Client: My starting design is a 69-residue minibinder against a bacterial cold-shock domain (CSD) protein.

Target: MAPQLEGIVQGVVKVYDPRTGIGIIVCDDGRSEVLLRAGSLHGSIFRTLRQGQRIVFDVDDSTGRAFAHTVRIGSDGY

Starting binder: PSPEERAEKRRDALELMEFALRTYRELKAAGGTDPYLISVFESIMRIIAQYAGEFPEEYERFLKELAAQ

The two are predicted to dock like this:
Amino acid sequence: MAPQLEGIVQGVVKVYDPRTGIGIIVCDDGRSEVLLRAGSLHGSIFRTLRQGQRIVFDVDDSTGRAFAHTVRIGSDGY
Amino acid sequence: PSPEERAEKRRDALELMEFALRTYRELKAAGGTDPYLISVFESIMRIIAQYAGEFPEEYERFLKELAAQ
């Protein structure tokens, strides 16, 4: 049984607008940018995010657009 | 792709375009040289570009609105 590590991503919040839930995460690969949208924080410990917050998340790319979901605390130095 | 999936994708594109306009206005209000706001604006524009081929009318309208700022 293969683990599902390919869908787990870590990055740093570049910007987050709490009124709309829209934001952008810069992934640790230094190239990928992933969108936060309304609903991305559902079920997480976060009510909001700030620039510089380090998070771990899953990526939903089912519609050809990558959205973050299942957001949780990232580790420093990653 | 279903009509609902396409409508959702269109809404996402329009929300991103609005976000770009707000960011652009904030950048100009800050003097046009804030490197953080420039970086944010550029990131939003890169994501929007992925929608341009699928939603060309929306994208053209957005570019006209941006140029009018």

How does it sit?

Consultant: Every structure and binding effect here is a computed estimate, not a measurement. Two binder helices lie against the target's strands and loops. On helix 1, E8 and D12 form salt bridges with target R37, and R22 with target D17, while L16 and F19 cover target L35, V15 and I22. On helix 2, Y36, S39, V40 and S43 gather around target K14, R46 pairs with target E33, and I47 rests on target I24.

Client: Call the best design so far the incumbent. Binder I44 grazes target I24, and Y51 leans on target R65. Does the I44T, Y51A mutant bind more tightly or more loosely?

Consultant: Far more loosely, by prediction, with no reliable pose. Both replacements remove nonpolar bulk from helix 2, which may cost packing, but their effects can't be separated.

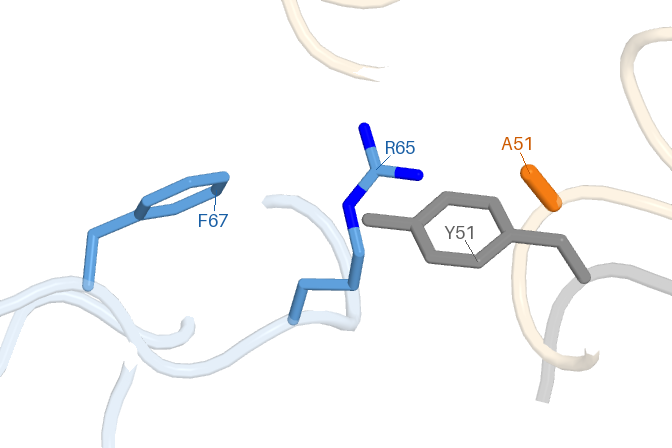
Y51A near target R65 and F67, with the old side chain gray, the new one orange and target residues blue. Each close-up shows one of several predicted models, with close polar atoms joined by dashes; the discussion ignores those that don't recur across predictions.

Client: Binder E8 pairs with target R37, while Y36 hydrogen-bonds to the target's K14 backbone and lies against its Q51. Would E8D with Y36N tighten or loosen the grip?

Consultant: Loosen it greatly, in the model. D8 finds no lasting partner, and N36 bonds to target Q51 instead of the backbone. Both side chains may be too short for the original contacts.

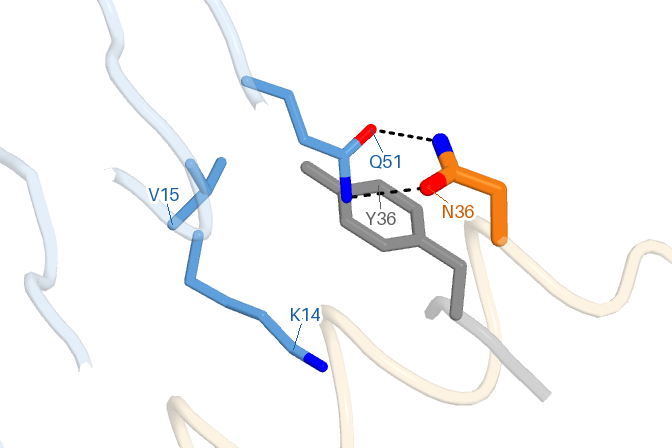
Y36N beside target K14, V15 and Q51.

Client: On helix 1, D12 pairs with target R37 and L16 touches target L35. Does the D12F, L16V mutant outperform the incumbent?

Consultant: It is predicted to, and both replacements carry forward. F12 nestles among target I22, L35, R37 and F67, V16 only brushes target I22, and binder I47 gains target L35. A ring plausibly suits this largely nonpolar patch.

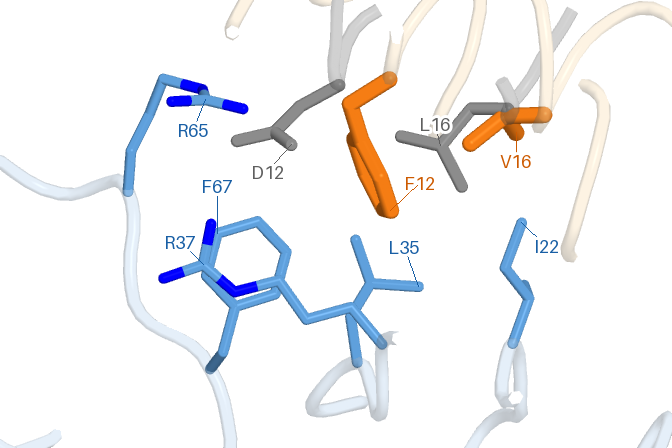
D12F and L16V among target I22, L35, R37, R65 and F67.

Client: Would F12D, taking that ring back off the patch, raise or lower binding?

Consultant: Lower it, the prediction says. The salt bridge to target R37 returns, but position 12 loses the target's I22, L35 and F67. This lone replacement isolates the phenylalanine's benefit, suggesting that covering the patch is worth more than pairing charges.

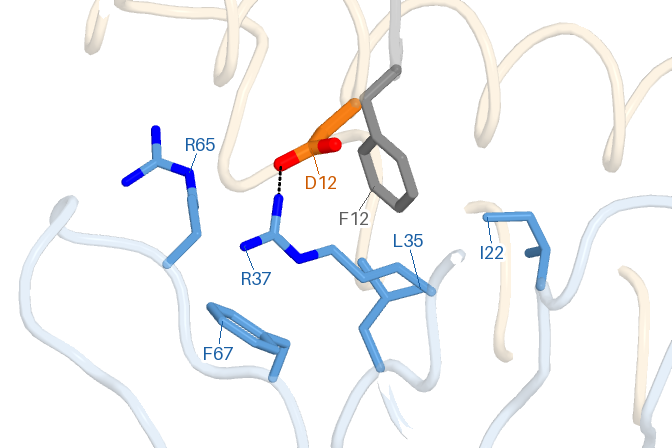
F12D among target I22, L35, R37, R65 and F67.

Client: Binder Y36 holds the target's K14 backbone and Q51, and I44 skims target I24. Will Y36E with I44L engage the target more strongly?

Consultant: No, much less strongly, as modelled. L44 settles against target I24, but E36 loses the backbone bond and hardly reaches target Q51. That loss seems the likelier cause.

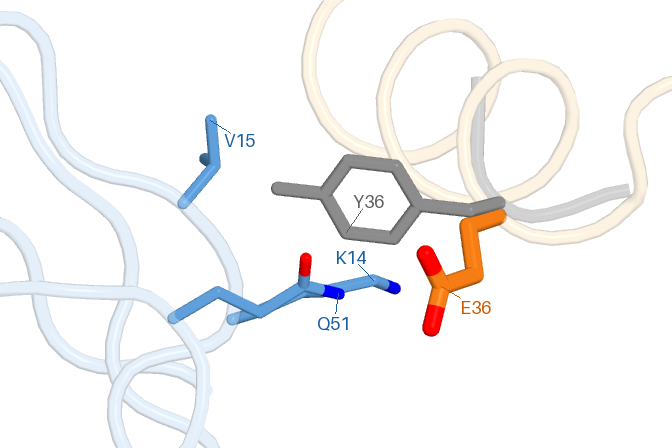
Y36E beside target K14, V15 and Q51.

Client: Now I44L comes with I47F, where the old I47 contacts target I24 and L35. Is binding tighter or looser?

Consultant: Tighter, by prediction, so this mutant becomes the incumbent. L44 makes fuller contact with target I24, and F47 spans target I24, E33 and L35. Together they probably fill the space over the strands better, though neither earns the credit alone.

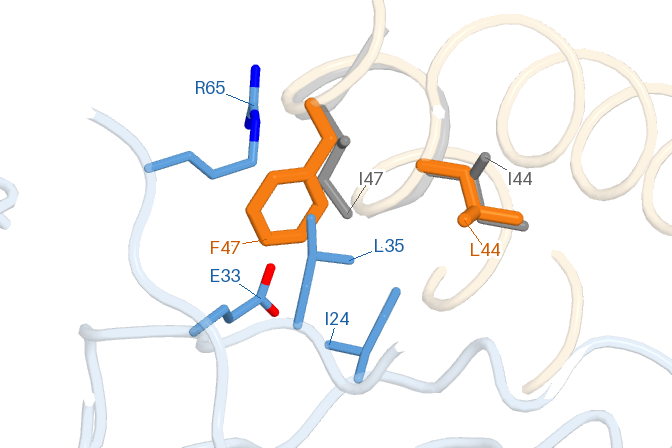
I47F and I44L near target I24, E33, L35 and R65.

Client: Binder F19, on helix 1, covers target V15, D17 and I22. Would F19L tighten or loosen the grip?

Consultant: Neither, in the model, and the incumbent stays. L19 loses target V15 but keeps the other two, so a smaller hydrophobic side chain apparently suffices.

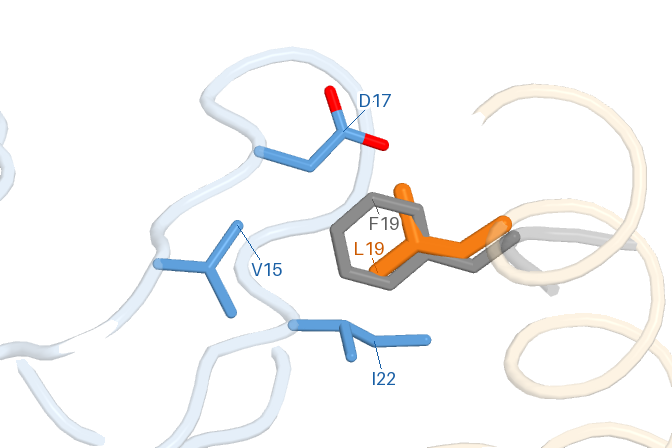
F19L against target V15, D17 and I22.

Client: Binder V40, on helix 2, rests on target K14 and V15. Does the same F19L combined with V40G outperform the incumbent?

Consultant: No, it is predicted to fall far short. L19 keeps only target I22, G40 scarcely meets the surface, and binder Y36, S39 and S43 lose their hydrogen bonds to target K14. Since F19L alone is tolerated, suspicion falls on glycine, which removes packing and may loosen the helix.

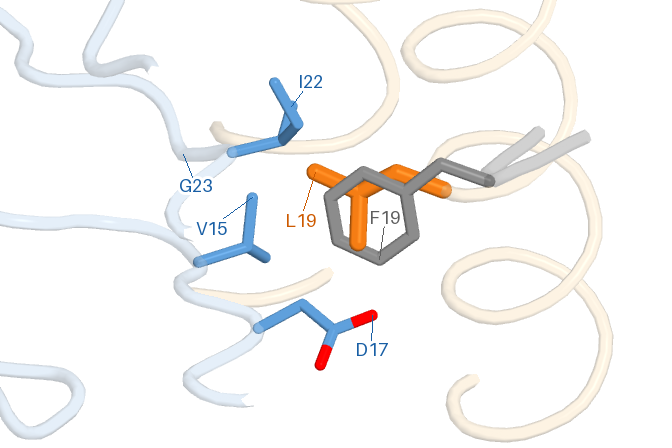
F19L near target V15, D17, I22 and G23.

Client: Binder E15, on helix 1, just brushes target I22. Would E15W be expected to raise or lower binding?

Consultant: Neither; predicted binding is about unchanged, so E15 stays. W15 does lie against target I22, but the added contact brings no evident benefit.

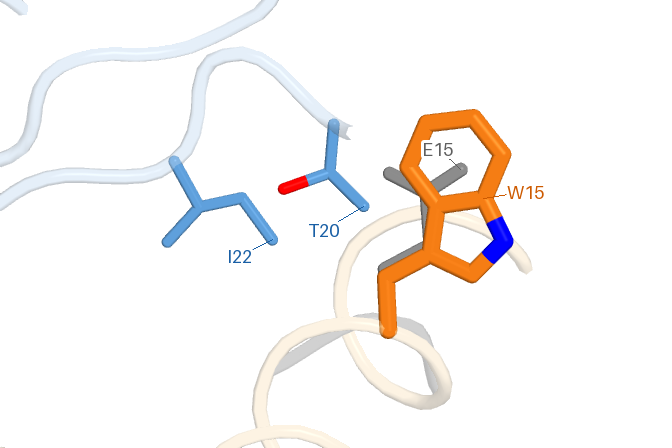
E15W beside target T20 and I22.

Client: Binder K9 now grazes target T63, and F12 sits among target I22, L35, R37 and F67. Will K9R with F12R engage more strongly?

Consultant: No, far less strongly by prediction, and no dependable pose emerges. A plausible reason is that R12 removes the ring and brings a positive charge beside target R37.

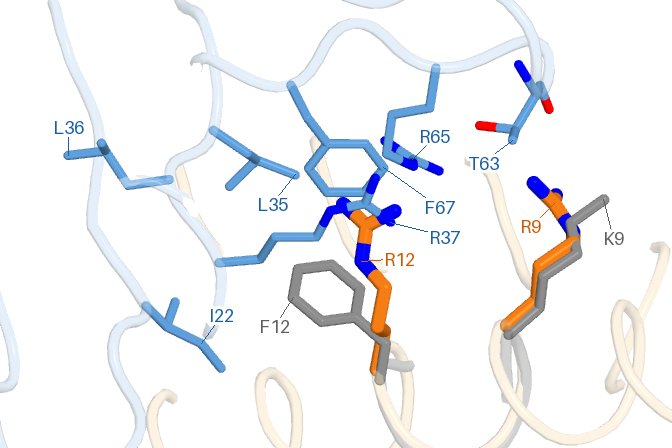
F12R and K9R laid onto the earlier design's pose, near target I22, L35, R37, T63 and F67.

Client: Binder S43 hydrogen-bonds to target K14 and E33, and Y51 now only skims target R65. Does the S43K, Y51Q mutant bind more tightly or more loosely?

Consultant: Much more loosely, as computed. Its placement is too uncertain to read contacts from. A long, positive lysine might crowd the serine's site and repel target K14, though Y51Q may also contribute.

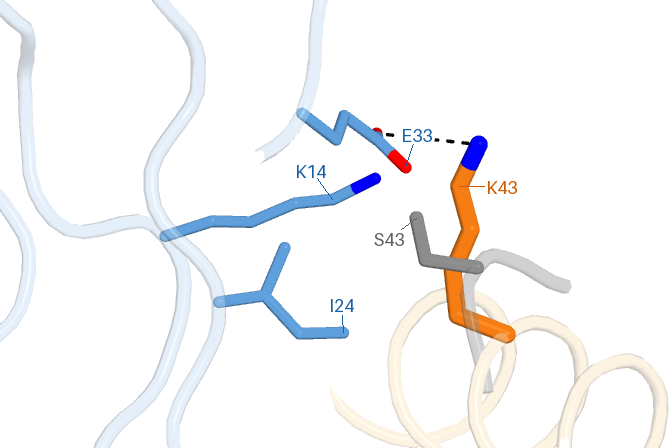
S43K near target K14, I24 and E33.

Client: Binder F12 reaches target I22, L35, R37 and F67, and F19 covers target V15, D17 and I22. Would F12W with F19W tighten or loosen the grip?

Consultant: Loosen it sharply, in the model. W12 loses target F67, W19 trades target D17 for G23 and I24, and binder F47 comes off target I24. The larger rings may disturb the fit of their neighbors.

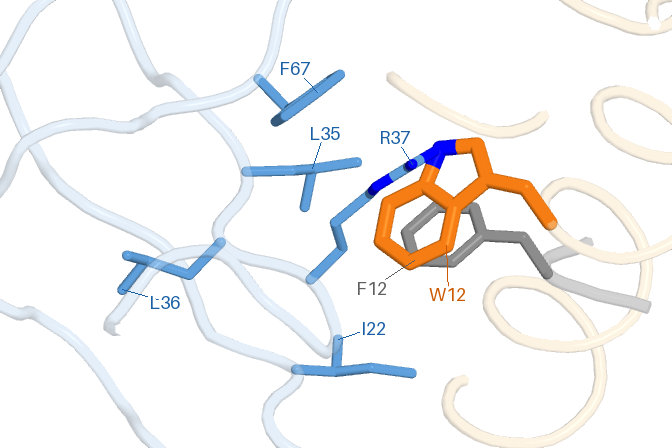
F12W among target I22, L35, L36, R37 and F67.

Client: On helix 2, V40 touches target K14 and V15, and Q50 hydrogen-bonds to target R65. Does the V40D, Q50E mutant outperform the incumbent?

Consultant: No, its predicted binding is far weaker. E50 gains a salt bridge with target R65, but D40 keeps only target V15, and binder Y36 loses both its contacts. Burying a charge at the valine's site probably costs more than the bridge repays.

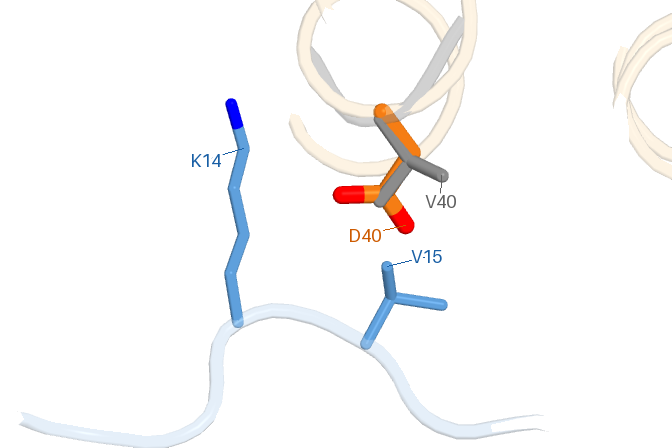
V40D against target K14 and V15.

Client: Binder E15 lightly touches target I22, and Y36 holds the target's K14 backbone and Q51. Would E15L with Y36D raise or lower binding?

Consultant: Lower it, by prediction. L15 merely brushes target T20 and I22, while D36 grazes target Q51 and makes no backbone bond. That missing bond is again the likelier explanation.

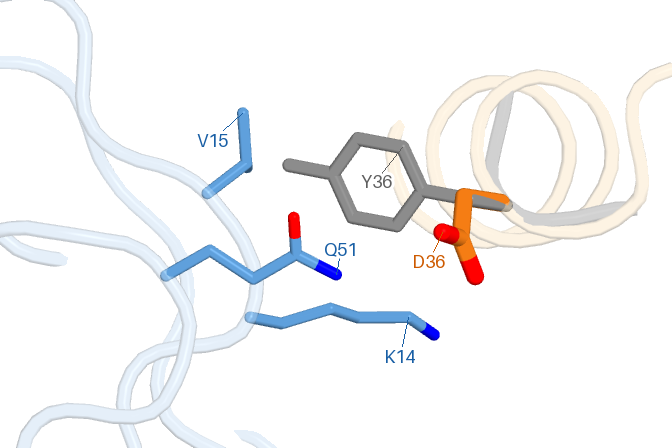
Y36D beside target K14, V15 and Q51.

Client: Binder S39 hydrogen-bonds to target K14, and Q50 to target R65. Will S39Y with Q50Y engage more strongly?

Consultant: No, far less strongly, as modelled, with no trustworthy pose. Tyrosine may be too bulky for the serine's place beside target K14, but either replacement could be responsible.

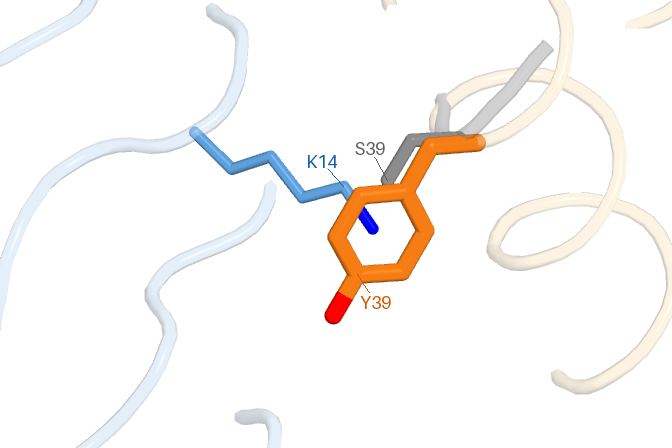
S39Y beside target K14.

Client: Y36R alone replaces the tyrosine lying against the target's K14 backbone and Q51. Is that mutant tighter or looser?

Consultant: Far looser, the prediction says. R36 still touches target Q51, but the backbone bond disappears and the binder shifts. With nothing else changed, this suggests that position 36 helps fix the pose.

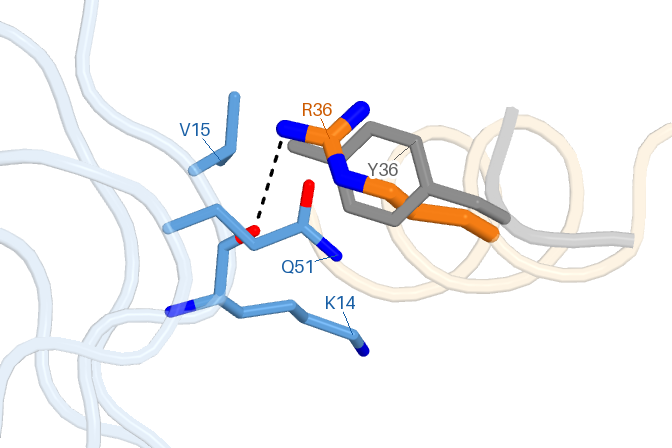
Y36R beside target K14, V15 and Q51.

Client: Y36Q replaces that same tyrosine, and K9R a lysine that skims target T63. Together, would they tighten or loosen the grip?

Consultant: Neither, as computed, so the incumbent stays. R9 has no consistent partner, but Q36 keeps the bond to the target's K14 backbone and also bonds to and rests on its Q51. Asparagine, aspartate, glutamate and arginine all miss that backbone bond, so it seems to matter more than the ring.

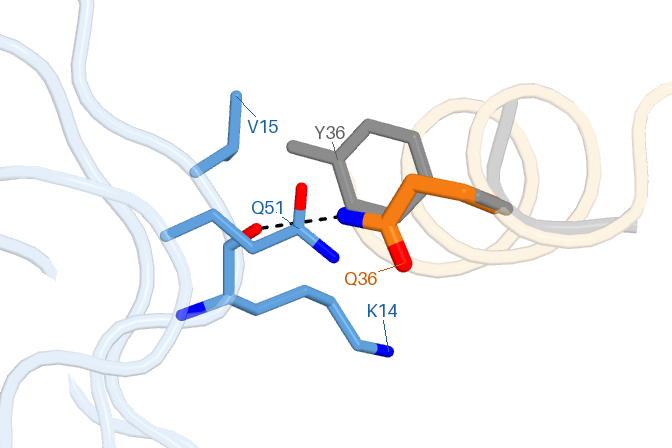
Y36Q beside target K14, V15 and Q51.

Client: Binder V16, on helix 1, hardly reaches target I22. Does the V16L mutant outperform the incumbent?

Consultant: Yes, by prediction, and it takes over. Restoring the starting leucine gives contact with target I22 and L35, presumably through its longer reach. This also suggests that the earlier D12F, L16V pair gains despite the valine.

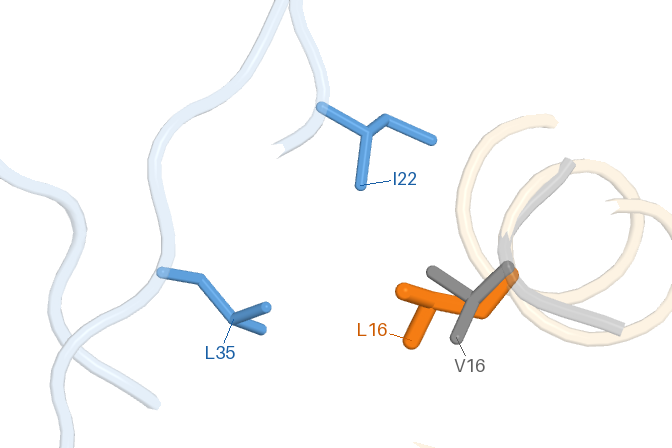
V16L against target I22 and L35.

Client: Binder F19 still covers target V15, D17 and I22. Would F19M raise or lower binding?

Consultant: Neither; expected binding is about the same, and F19 stays. M19 keeps target V15 and I22. Like leucine, it seems to supply enough nonpolar surface.

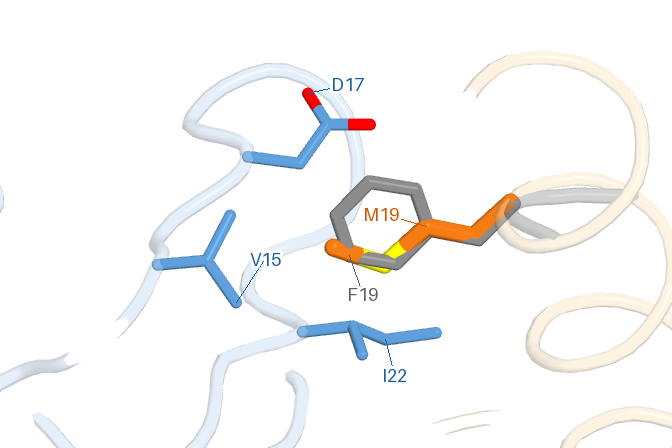
F19M against target V15, D17 and I22.

Client: Which design comes out best overall?

Consultant: The one carrying D12F, I44L and I47F, with L16 as at the start. It is predicted to bind far better than the starting design, and its interface is modelled with confidence.

Final binder: PSPEERAEKRRFALELMEFALRTYRELKAAGGTDPYLISVFESLMRFIAQYAGEFPEEYERFLKELAAQ

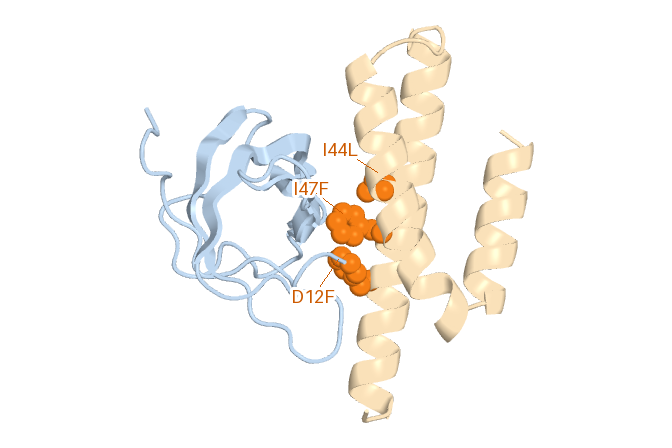
The final complex, with the target pale blue, the binder pale orange and side chains that differ from the start as orange spheres.

Client: So what does this target want from a binder?

Consultant: The predictions favor well-fitted hydrophobic cover over the target's I22, I24, L35 and F67. On the binder, that means phenylalanine at 12, leucine at 16, and L44 together with F47. Position 19 accepts phenylalanine, leucine or methionine, while extra bulk at 15 adds little.

They also favor a precise arrangement around target K14: tyrosine or glutamine at binder position 36 to bond with the target backbone, small hydrogen-bonding serines at 39 and 43, and a nonpolar valine at 40. Binder R22 and R46 keep salt bridges with target D17 and E33, though no mutant tests them.

They argue against charged side chains at binder positions 12 and 36. On the less direct evidence of paired replacements, they also discourage glycine or aspartate at 40, large residues at 39 or 43, tryptophans at both 12 and 19, and trimming 44 and 51 together.